# Substitutions in a minibinder against a DUF4262 protein

The target is a DUF4262 domain-containing protein from Bradyrhizobium.

Target sequence: MQDQFKWPPAESEVDEKILDDVRTHGCHIVQVLSNGSEPEYAFSVGLYLNFAQAELAIFGLDRRDAANVINEVRARAATGHIYSDGDVCDDLLVDRRLCFARVPGSAYRPYFGTALWFYGITRRPFPILEMVWADLDGRFPWESGYDVRLKKYQPVLRSLS

Starting binder sequence: MSLRLTRLAIDYSEDDDPDEAEEAIRELAEKFGLEAKPRKDGLYIEGQTDRLEEVIAYAKKRGLNVVIHIFFVEE

All structures and effects described here come from computing and comparing models of the complex; none is measured.

## Binder strands and neighbouring positions

The first step changes binder Glu53 to Gln in helix 2 and Phe72 to Lys in strand 3. Neither original residue has assignable contacts, because the starting design cannot be placed reliably on the target. The variant is predicted to bind more weakly and is dropped. Its placement is also uncertain, so contacts offer no explanation.

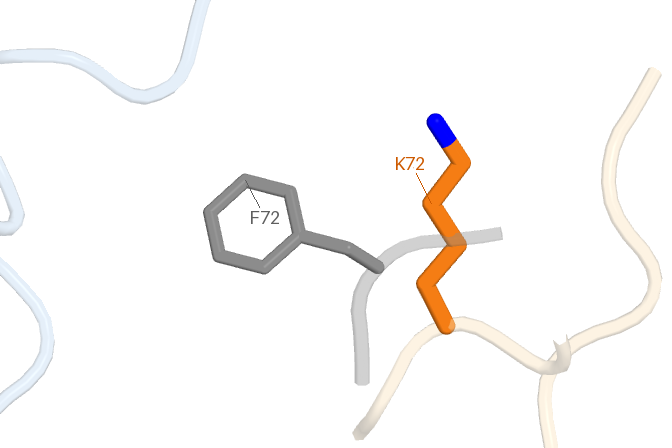
Phe72 to Lys, with the old binder laid onto the new pose, the old side chain gray and the new one orange; target residues, blue in the close-ups, are too distant to appear here. These views use one predicted model apiece and draw its polar contacts as dashes; some don't hold up in repeat predictions, and the text doesn't count them.

The next step changes Val67 to Leu and His69 to Leu, both in strand 3 of the starting design and without defined partners. Predicted binding is reduced. The variant again finds no dependable position, leaving the cause unclear, and the starting design is retained.

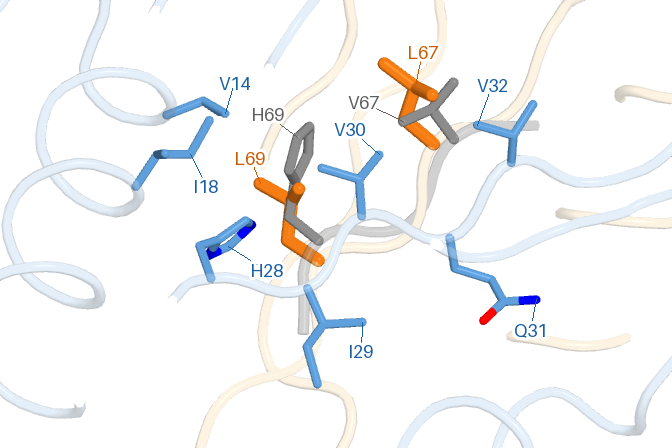
His69 to Leu and Val67 to Leu, with target Val14, Ile18 and His28 through Val32.

Binder Arg7 to Thr in strand 1 is combined with Gln48 to Glu in a loop, again with no earlier contacts to compare. This design is predicted to bind more tightly, and both substitutions are carried forward. The complex now has a defined arrangement: Thr7 rests against target Val14 and hydrogen-bonds to target Lys17, which also forms a salt bridge with binder Glu48. Removing a positive charge and adding a negative one plausibly suits this lysine-bearing helix, although the two contributions cannot be separated.

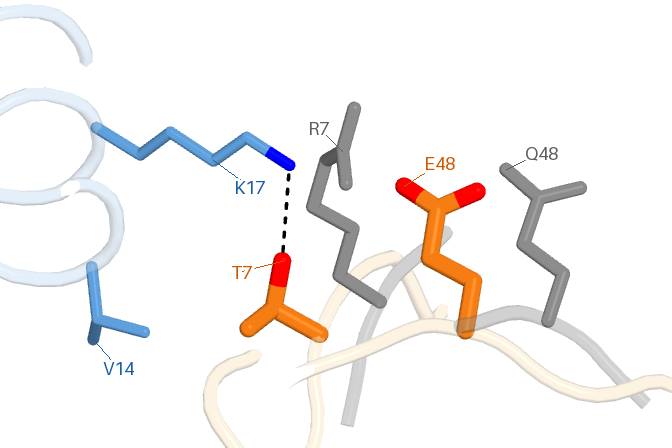
Arg7 to Thr and Gln48 to Glu, with target Val14 and Lys17.

## Along the target strand

One step combines binder Tyr44 to His, Val66 to Gly, Ile68 to Glu and Ile70 to Asn. Tyr44, in a loop, only grazes target Ser12. In strand 3, Val66, Ile68 and Ile70 pair through their backbones with target Leu33, Gln31 and Ile29, respectively, and between them pack against target Gln31 and Leu33. Predicted binding is reduced, and the set is discarded. The defined arrangement is lost, perhaps because glycine and polar residues support the paired strand less well than branched hydrophobic ones.

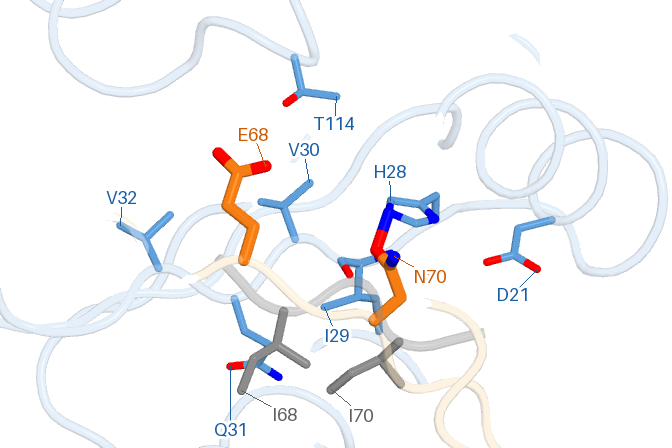
Ile68 to Glu and Ile70 to Asn, with target Asp21, His28 through Val32 and Thr114.

Binder His69 to Val is tested alone. In the best design so far, this strand 3 histidine lies against target Val14, Ile18, His28 and Val30 and hydrogen-bonds to that His28. The variant is predicted to bind far more weakly, so His69 stays. No reliable complex remains, suggesting that the site needs the ring's shape, its hydrogen bond or both, which valine cannot supply.

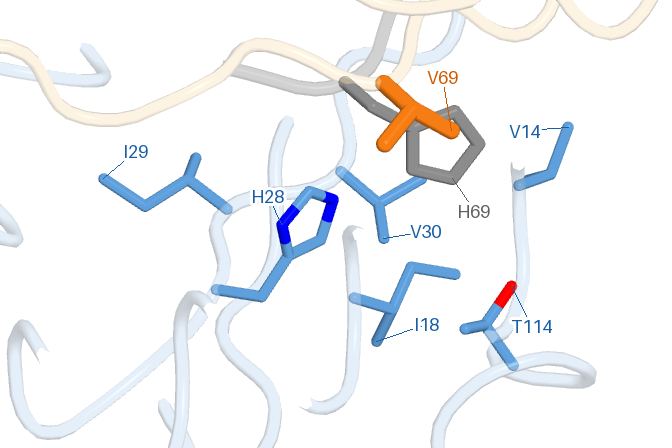
His69 to Val, with target Val14, Ile18, His28 and Val30.

The following step changes binder Leu3 to Val, Ser13 to Asp, Lys37 to Arg and His69 to Asp. Leu3, in strand 1, contacts target Ile29, Ala67 and Asn71, and His69 occupies the site just described. In the loops, Ser13 has no consistent partner and Lys37 brushes target Glu13. Predicted binding is greatly reduced, and none is kept. The placement becomes uncertain; a charge in the largely hydrophobic site of His69 is a plausible cause, but is not isolated here.

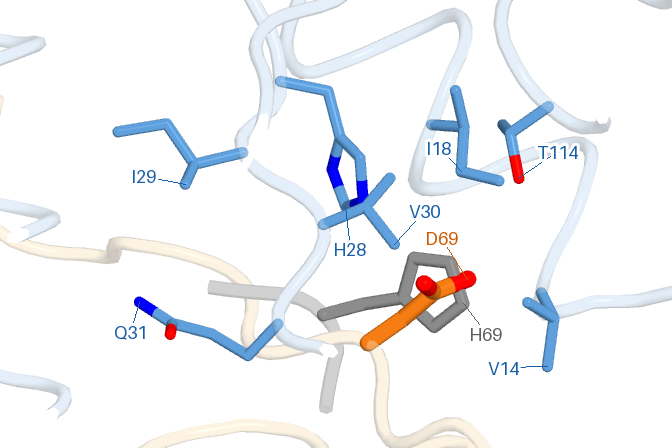
His69 to Asp, with target Val14, Ile18 and His28 through Gln31.

## The flanks of the paired strands

Binder Leu3 to Lys alters the side chain that meets target Ile29, Ala67 and Asn71. The design is predicted to bind more weakly, and leucine is retained. The variant has no well-defined position, possibly because a charged side chain is a poor match for the isoleucine and alanine surface.

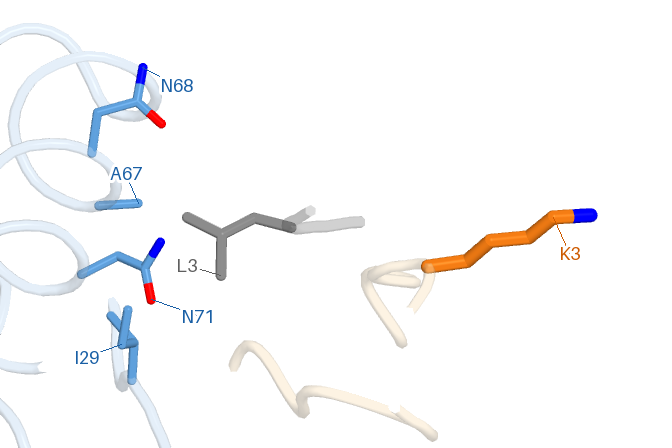
Leu3 to Lys, with the variant laid onto the earlier design's pose beside target Ile29, Ala67, Asn68 and Asn71.

In binder helix 2, Glu53 to Tyr replaces a residue that forms a salt bridge with target Arg63. Predicted binding is reduced, so Glu53 stays. The binder can no longer be placed with confidence. Tyrosine lacks the negative charge, which suggests that the ion pair helps position this helix.

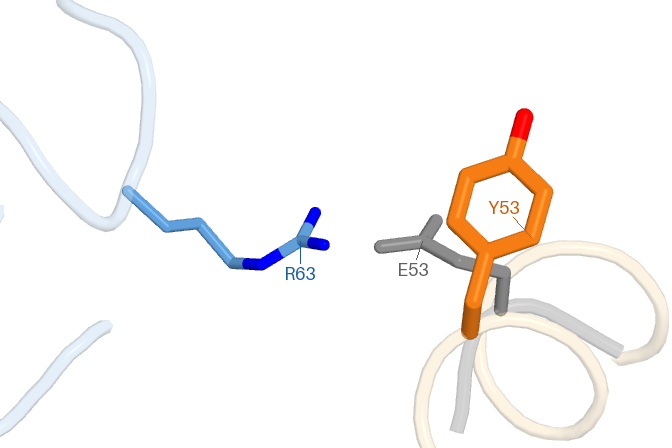
Glu53 to Tyr, with the variant laid onto the earlier design's pose beside target Arg63.

Binder Asn65 to Lys changes a strand 3 residue that hydrogen-bonds to Asn35 in a target loop. Predicted binding is essentially unchanged, and the substitution is not adopted. Lys65 instead leans on target Val32, so either this packing offsets the lost hydrogen bond or neither contact matters much.

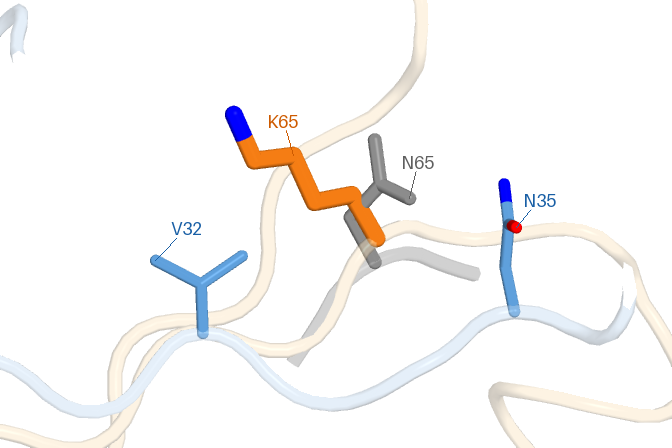
Asn65 to Lys, with target Val32 and Asn35.

In binder strand 1, Arg4 to Phe replaces a residue with no persistent target contact. The variant is predicted to bind far more tightly and becomes the best design so far. Phe4 packs against target Ala67, and binder Ile70 shifts its packing from target Gln31 to the same alanine. Binder Leu3 loses its contact there, and binder Met1 leaves target His25. The ring probably covers exposed nonpolar surface, and removing a positive charge near this arginine-rich target helix may also help.

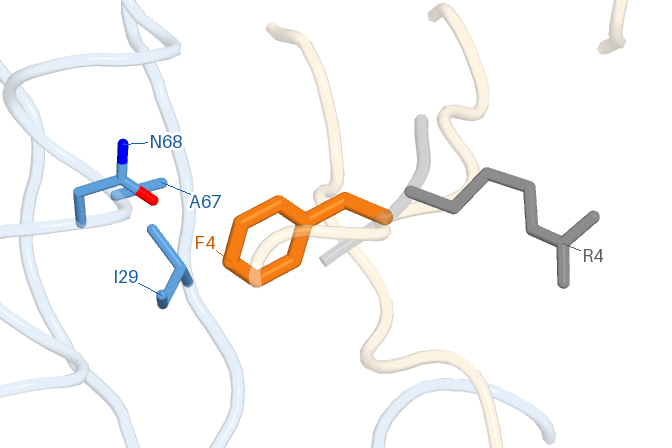
Arg4 to Phe, with target Ile29, Ala67 and Asn68.

Asp16 to Ala affects a binder loop residue that has no regular partner on the target. Predicted binding is reduced, and Asp16 is kept. Alanine makes no lasting contact either, so the interface contacts do not explain the result.

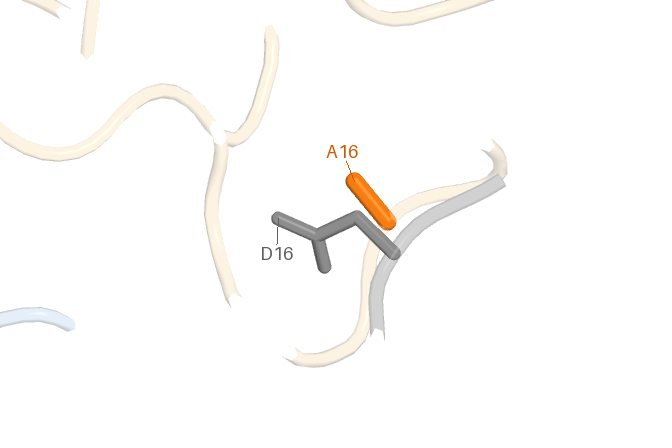
Asp16 to Ala, with no target residue near enough to be drawn.

## Facing the target helices

Binder Tyr44 to Arg is paired with Phe72 to Pro. Tyr44 only skims target Ser12, whereas Phe72 lies against target His25, Cys27, Ile29, Asn71 and Arg74 and hydrogen-bonds through its backbone to target Asp21. The design is predicted to bind far more weakly and is dropped. Arg44 finds no stable partner, and Pro72 touches only target Asp21 and His25. Binder Phe4, Ile68 and Ile70 also lose contacts with target Ala67, Arg63 and His28, respectively. Removing the aromatic packing with nothing to compensate is the likeliest cause.

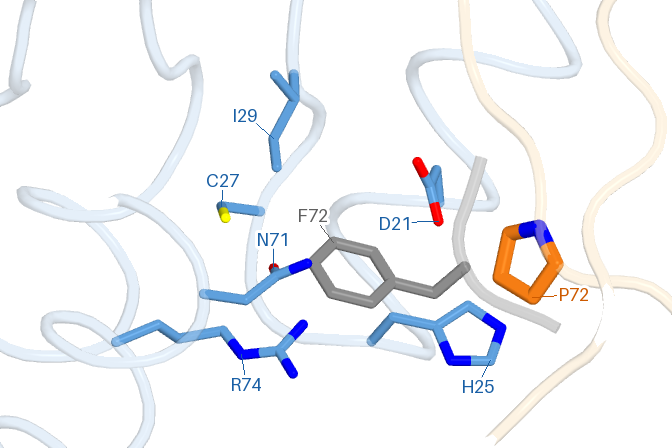
Phe72 to Pro, with target Asp21, His25, Cys27, Ile29, Asn71 and Arg74.

Ala9 to Val enlarges a residue in binder strand 1 that does not consistently reach the target. Predicted binding is improved, and Val9 is carried forward. It packs against target Val14, while binder Glu46 gains a hydrogen bond to that residue's backbone. The extra methyl groups probably close a small gap beside the hydrophobic side chain.

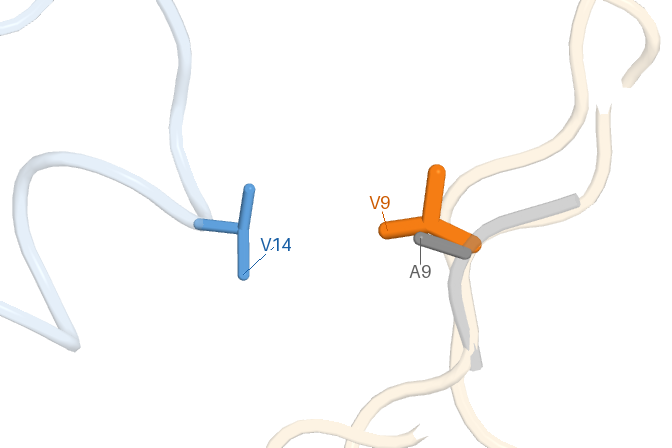
Ala9 to Val, with target Val14.

Another step combines binder Glu46 to Lys, Glu53 to Lys, Lys60 to Gln and Val73 to Ala. Glu46, in strand 2, packs and hydrogen-bonds at target Val14. In helix 2, Glu53 pairs with target Arg63 and Lys60 rests on target Leu33, while Val73 in strand 3 grazes target His25. Predicted binding is greatly reduced, and the set is discarded. Lys46 sits near the like charge of target Lys17, Lys53 has no salt bridge, and binder Phe72 loses target Ile29. Gln60 hydrogen-bonds to the backbone of target Ser34, and Ala73 remains marginal. The charge reversals probably dominate, though neither is isolated.

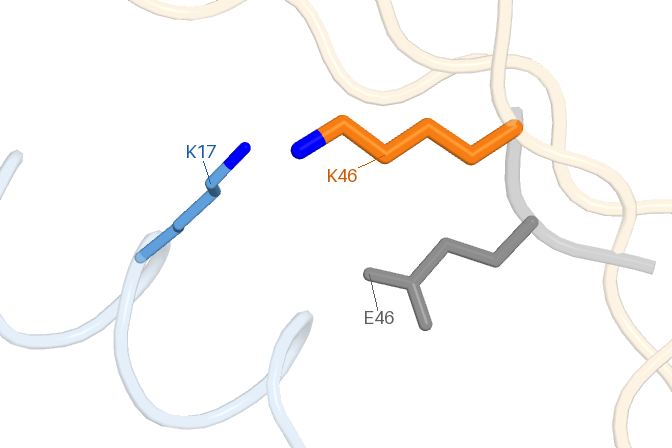
Glu46 to Lys, with the old binder laid onto the new pose beside target Lys17.

## Strand 3 and the binder's amino terminus

Binder Ile70 to Val shortens a residue that packs against target Ile29 and Ala67 and hydrogen-bonds through its backbone to target His28 and Ile29. Predicted binding is about the same, and Ile70 stays. Valine preserves the backbone bonds and touches target Ile29 and Gln31, apparently serving equally well as a branched strand residue.

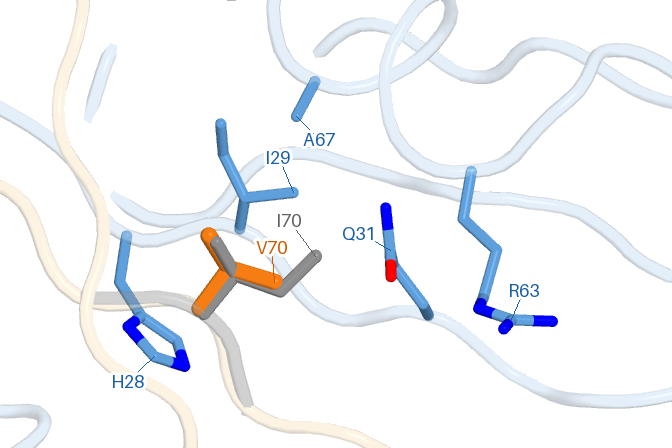
Ile70 to Val, with target His28, Ile29, Gln31, Arg63 and Ala67.

At the binder's amino terminus, Met1 to Tyr replaces a residue in slight contact with target Asn68. Predicted binding is effectively unchanged, so methionine is retained. The tyrosine settles on no target residue, which probably explains why its ring adds nothing.

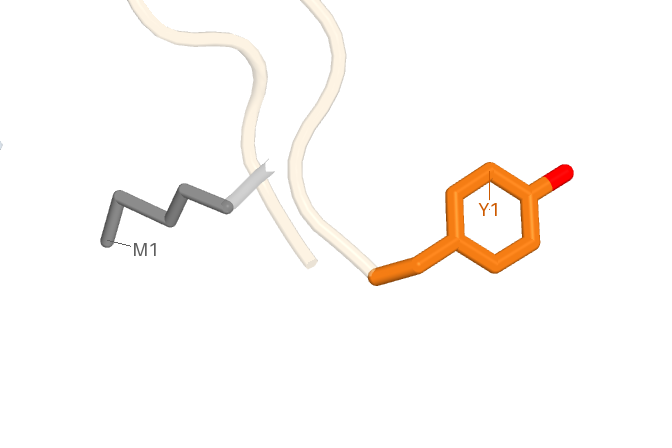
Met1 to Tyr, with the old binder laid onto the new pose and no target residue close enough to draw.

Binder Tyr44 to Arg, Val66 to Met, Ile70 to Tyr and Phe72 to Ser are made together. Tyr44 lightly touches target Ser12, Val66 pairs with target Leu33, Ile70 lies on target Ile29 and Ala67, and Phe72 covers the patch around target His25 and Asn71. The variant is predicted to bind more tightly, and all four substitutions are carried forward.

Tyr70 keeps the backbone pairing with target Ile29, packs against target Ile29, Gln31 and Ala67, and hydrogen-bonds to target Gln31 and the backbone of target Arg63. Met66 retains valine's contacts, Ser72 hydrogen-bonds to target Asn71, and Arg44 has no regular partner. Binder Phe4 loses its packing on target Ala67, and binder Glu46 its hydrogen bond to target Val14. The tyrosine's reach and hydroxyl may compensate for losing Phe72, but this step alone cannot assign credit.

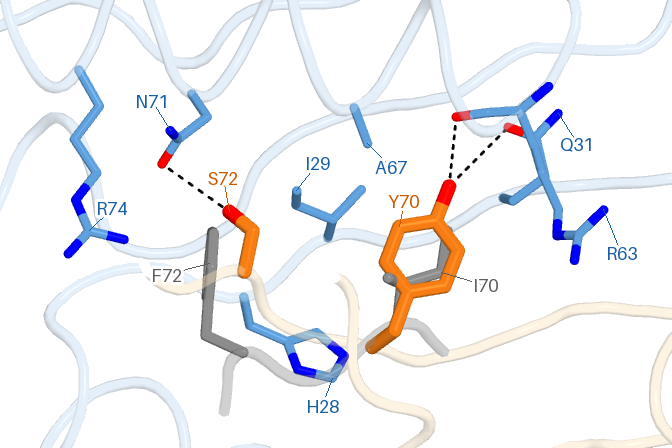
Ile70 to Tyr and Phe72 to Ser, with target Ile29, Gln31, Arg63, Ala67 and Asn71.

Binder Tyr70 to Ile reverses one of those substitutions, at the residue linking target Ile29 and Gln31 with the helix bearing target Arg63 and Ala67. Predicted binding is greatly reduced, so Tyr70 stays. Isoleucine makes only glancing contacts, although binder Val9 gains packing on target Val14 and binder Lys60 a salt bridge with target Glu40. Tyrosine therefore matters in this background; isoleucine may have sufficed earlier because Phe72 also held the strand.

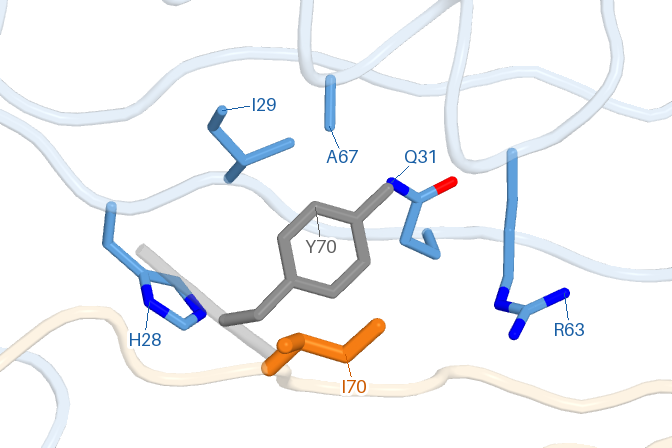
Tyr70 to Ile, with target His28, Ile29, Gln31, Arg63 and Ala67.

Binder Ser72 to Pro replaces the hydrogen-bond partner of target Asn71. Predicted binding is roughly unchanged, and serine is kept. Pro72 lies against target Asp21 and His25, and binder Thr7 regains its hydrogen bond to target Lys17. Proline is tolerated here, which suggests that its earlier showing reflects the loss of phenylalanine without Tyr70 present.

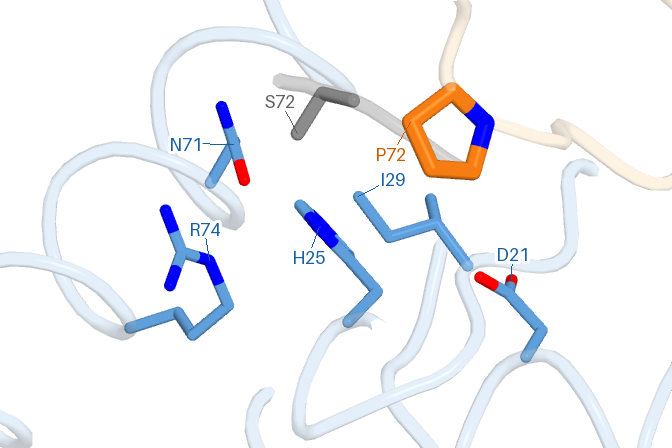
Ser72 to Pro, with target Asp21, His25, Ile29, Asn71 and Arg74.

## The interface as a whole

The best design overall carries Arg4 to Phe, Arg7 to Thr, Ala9 to Val, Tyr44 to Arg, Gln48 to Glu, Val66 to Met, Ile70 to Tyr and Phe72 to Ser. It is predicted to bind far more tightly than the starting design, with a confidently modelled interface.

Final binder sequence: MSLFLTTLVIDYSEDDDPDEAEEAIRELAEKFGLEAKPRKDGLRIEGETDRLEEVIAYAKKRGLNMVIHYFSVEE

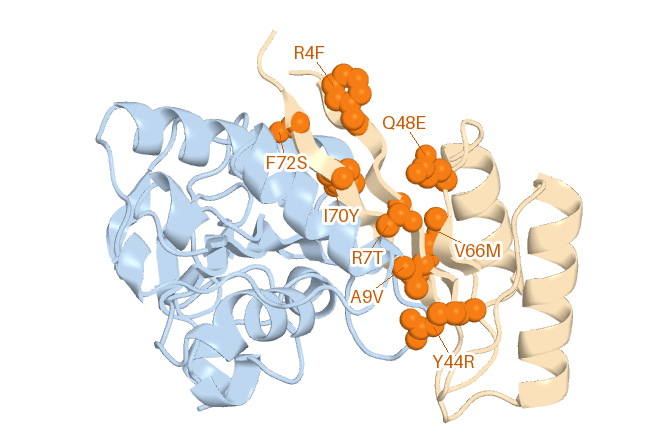
The whole final complex, with the target pale blue, the binder pale orange and side chains that differ from the start as orange spheres.

The predictions favor a binder strand whose positions 66, 68 and 70 pair with the backbone of target Leu33, Gln31 and Ile29, with hydrophobic side chains at binder 56, 66 and 68 covering that leucine. They favor histidine at 69, against target Ile18, His28 and Val30, and tyrosine at 70, reaching target Gln31, Arg63 and Ala67. With that tyrosine, position 72 accepts serine or proline; without it, phenylalanine at 72 appears important.

On the flanks, the models prefer acidic residues at binder 48 and 53, opposite target Lys17 and Arg63, and compact uncharged residues at 7 and 9, near target Val14. Hydrophobic residues are favored at binder 3 and 4, near target Ala67, although the direct contacts of Phe4 and Val9 are not evident in the final complex. The predictions argue against replacing binder His69, putting glycine and polar residues in place of the strand's hydrophobic ones, leaving both 70 and 72 without an aromatic ring, or bringing positive charges to binder positions 3, 46 and 53.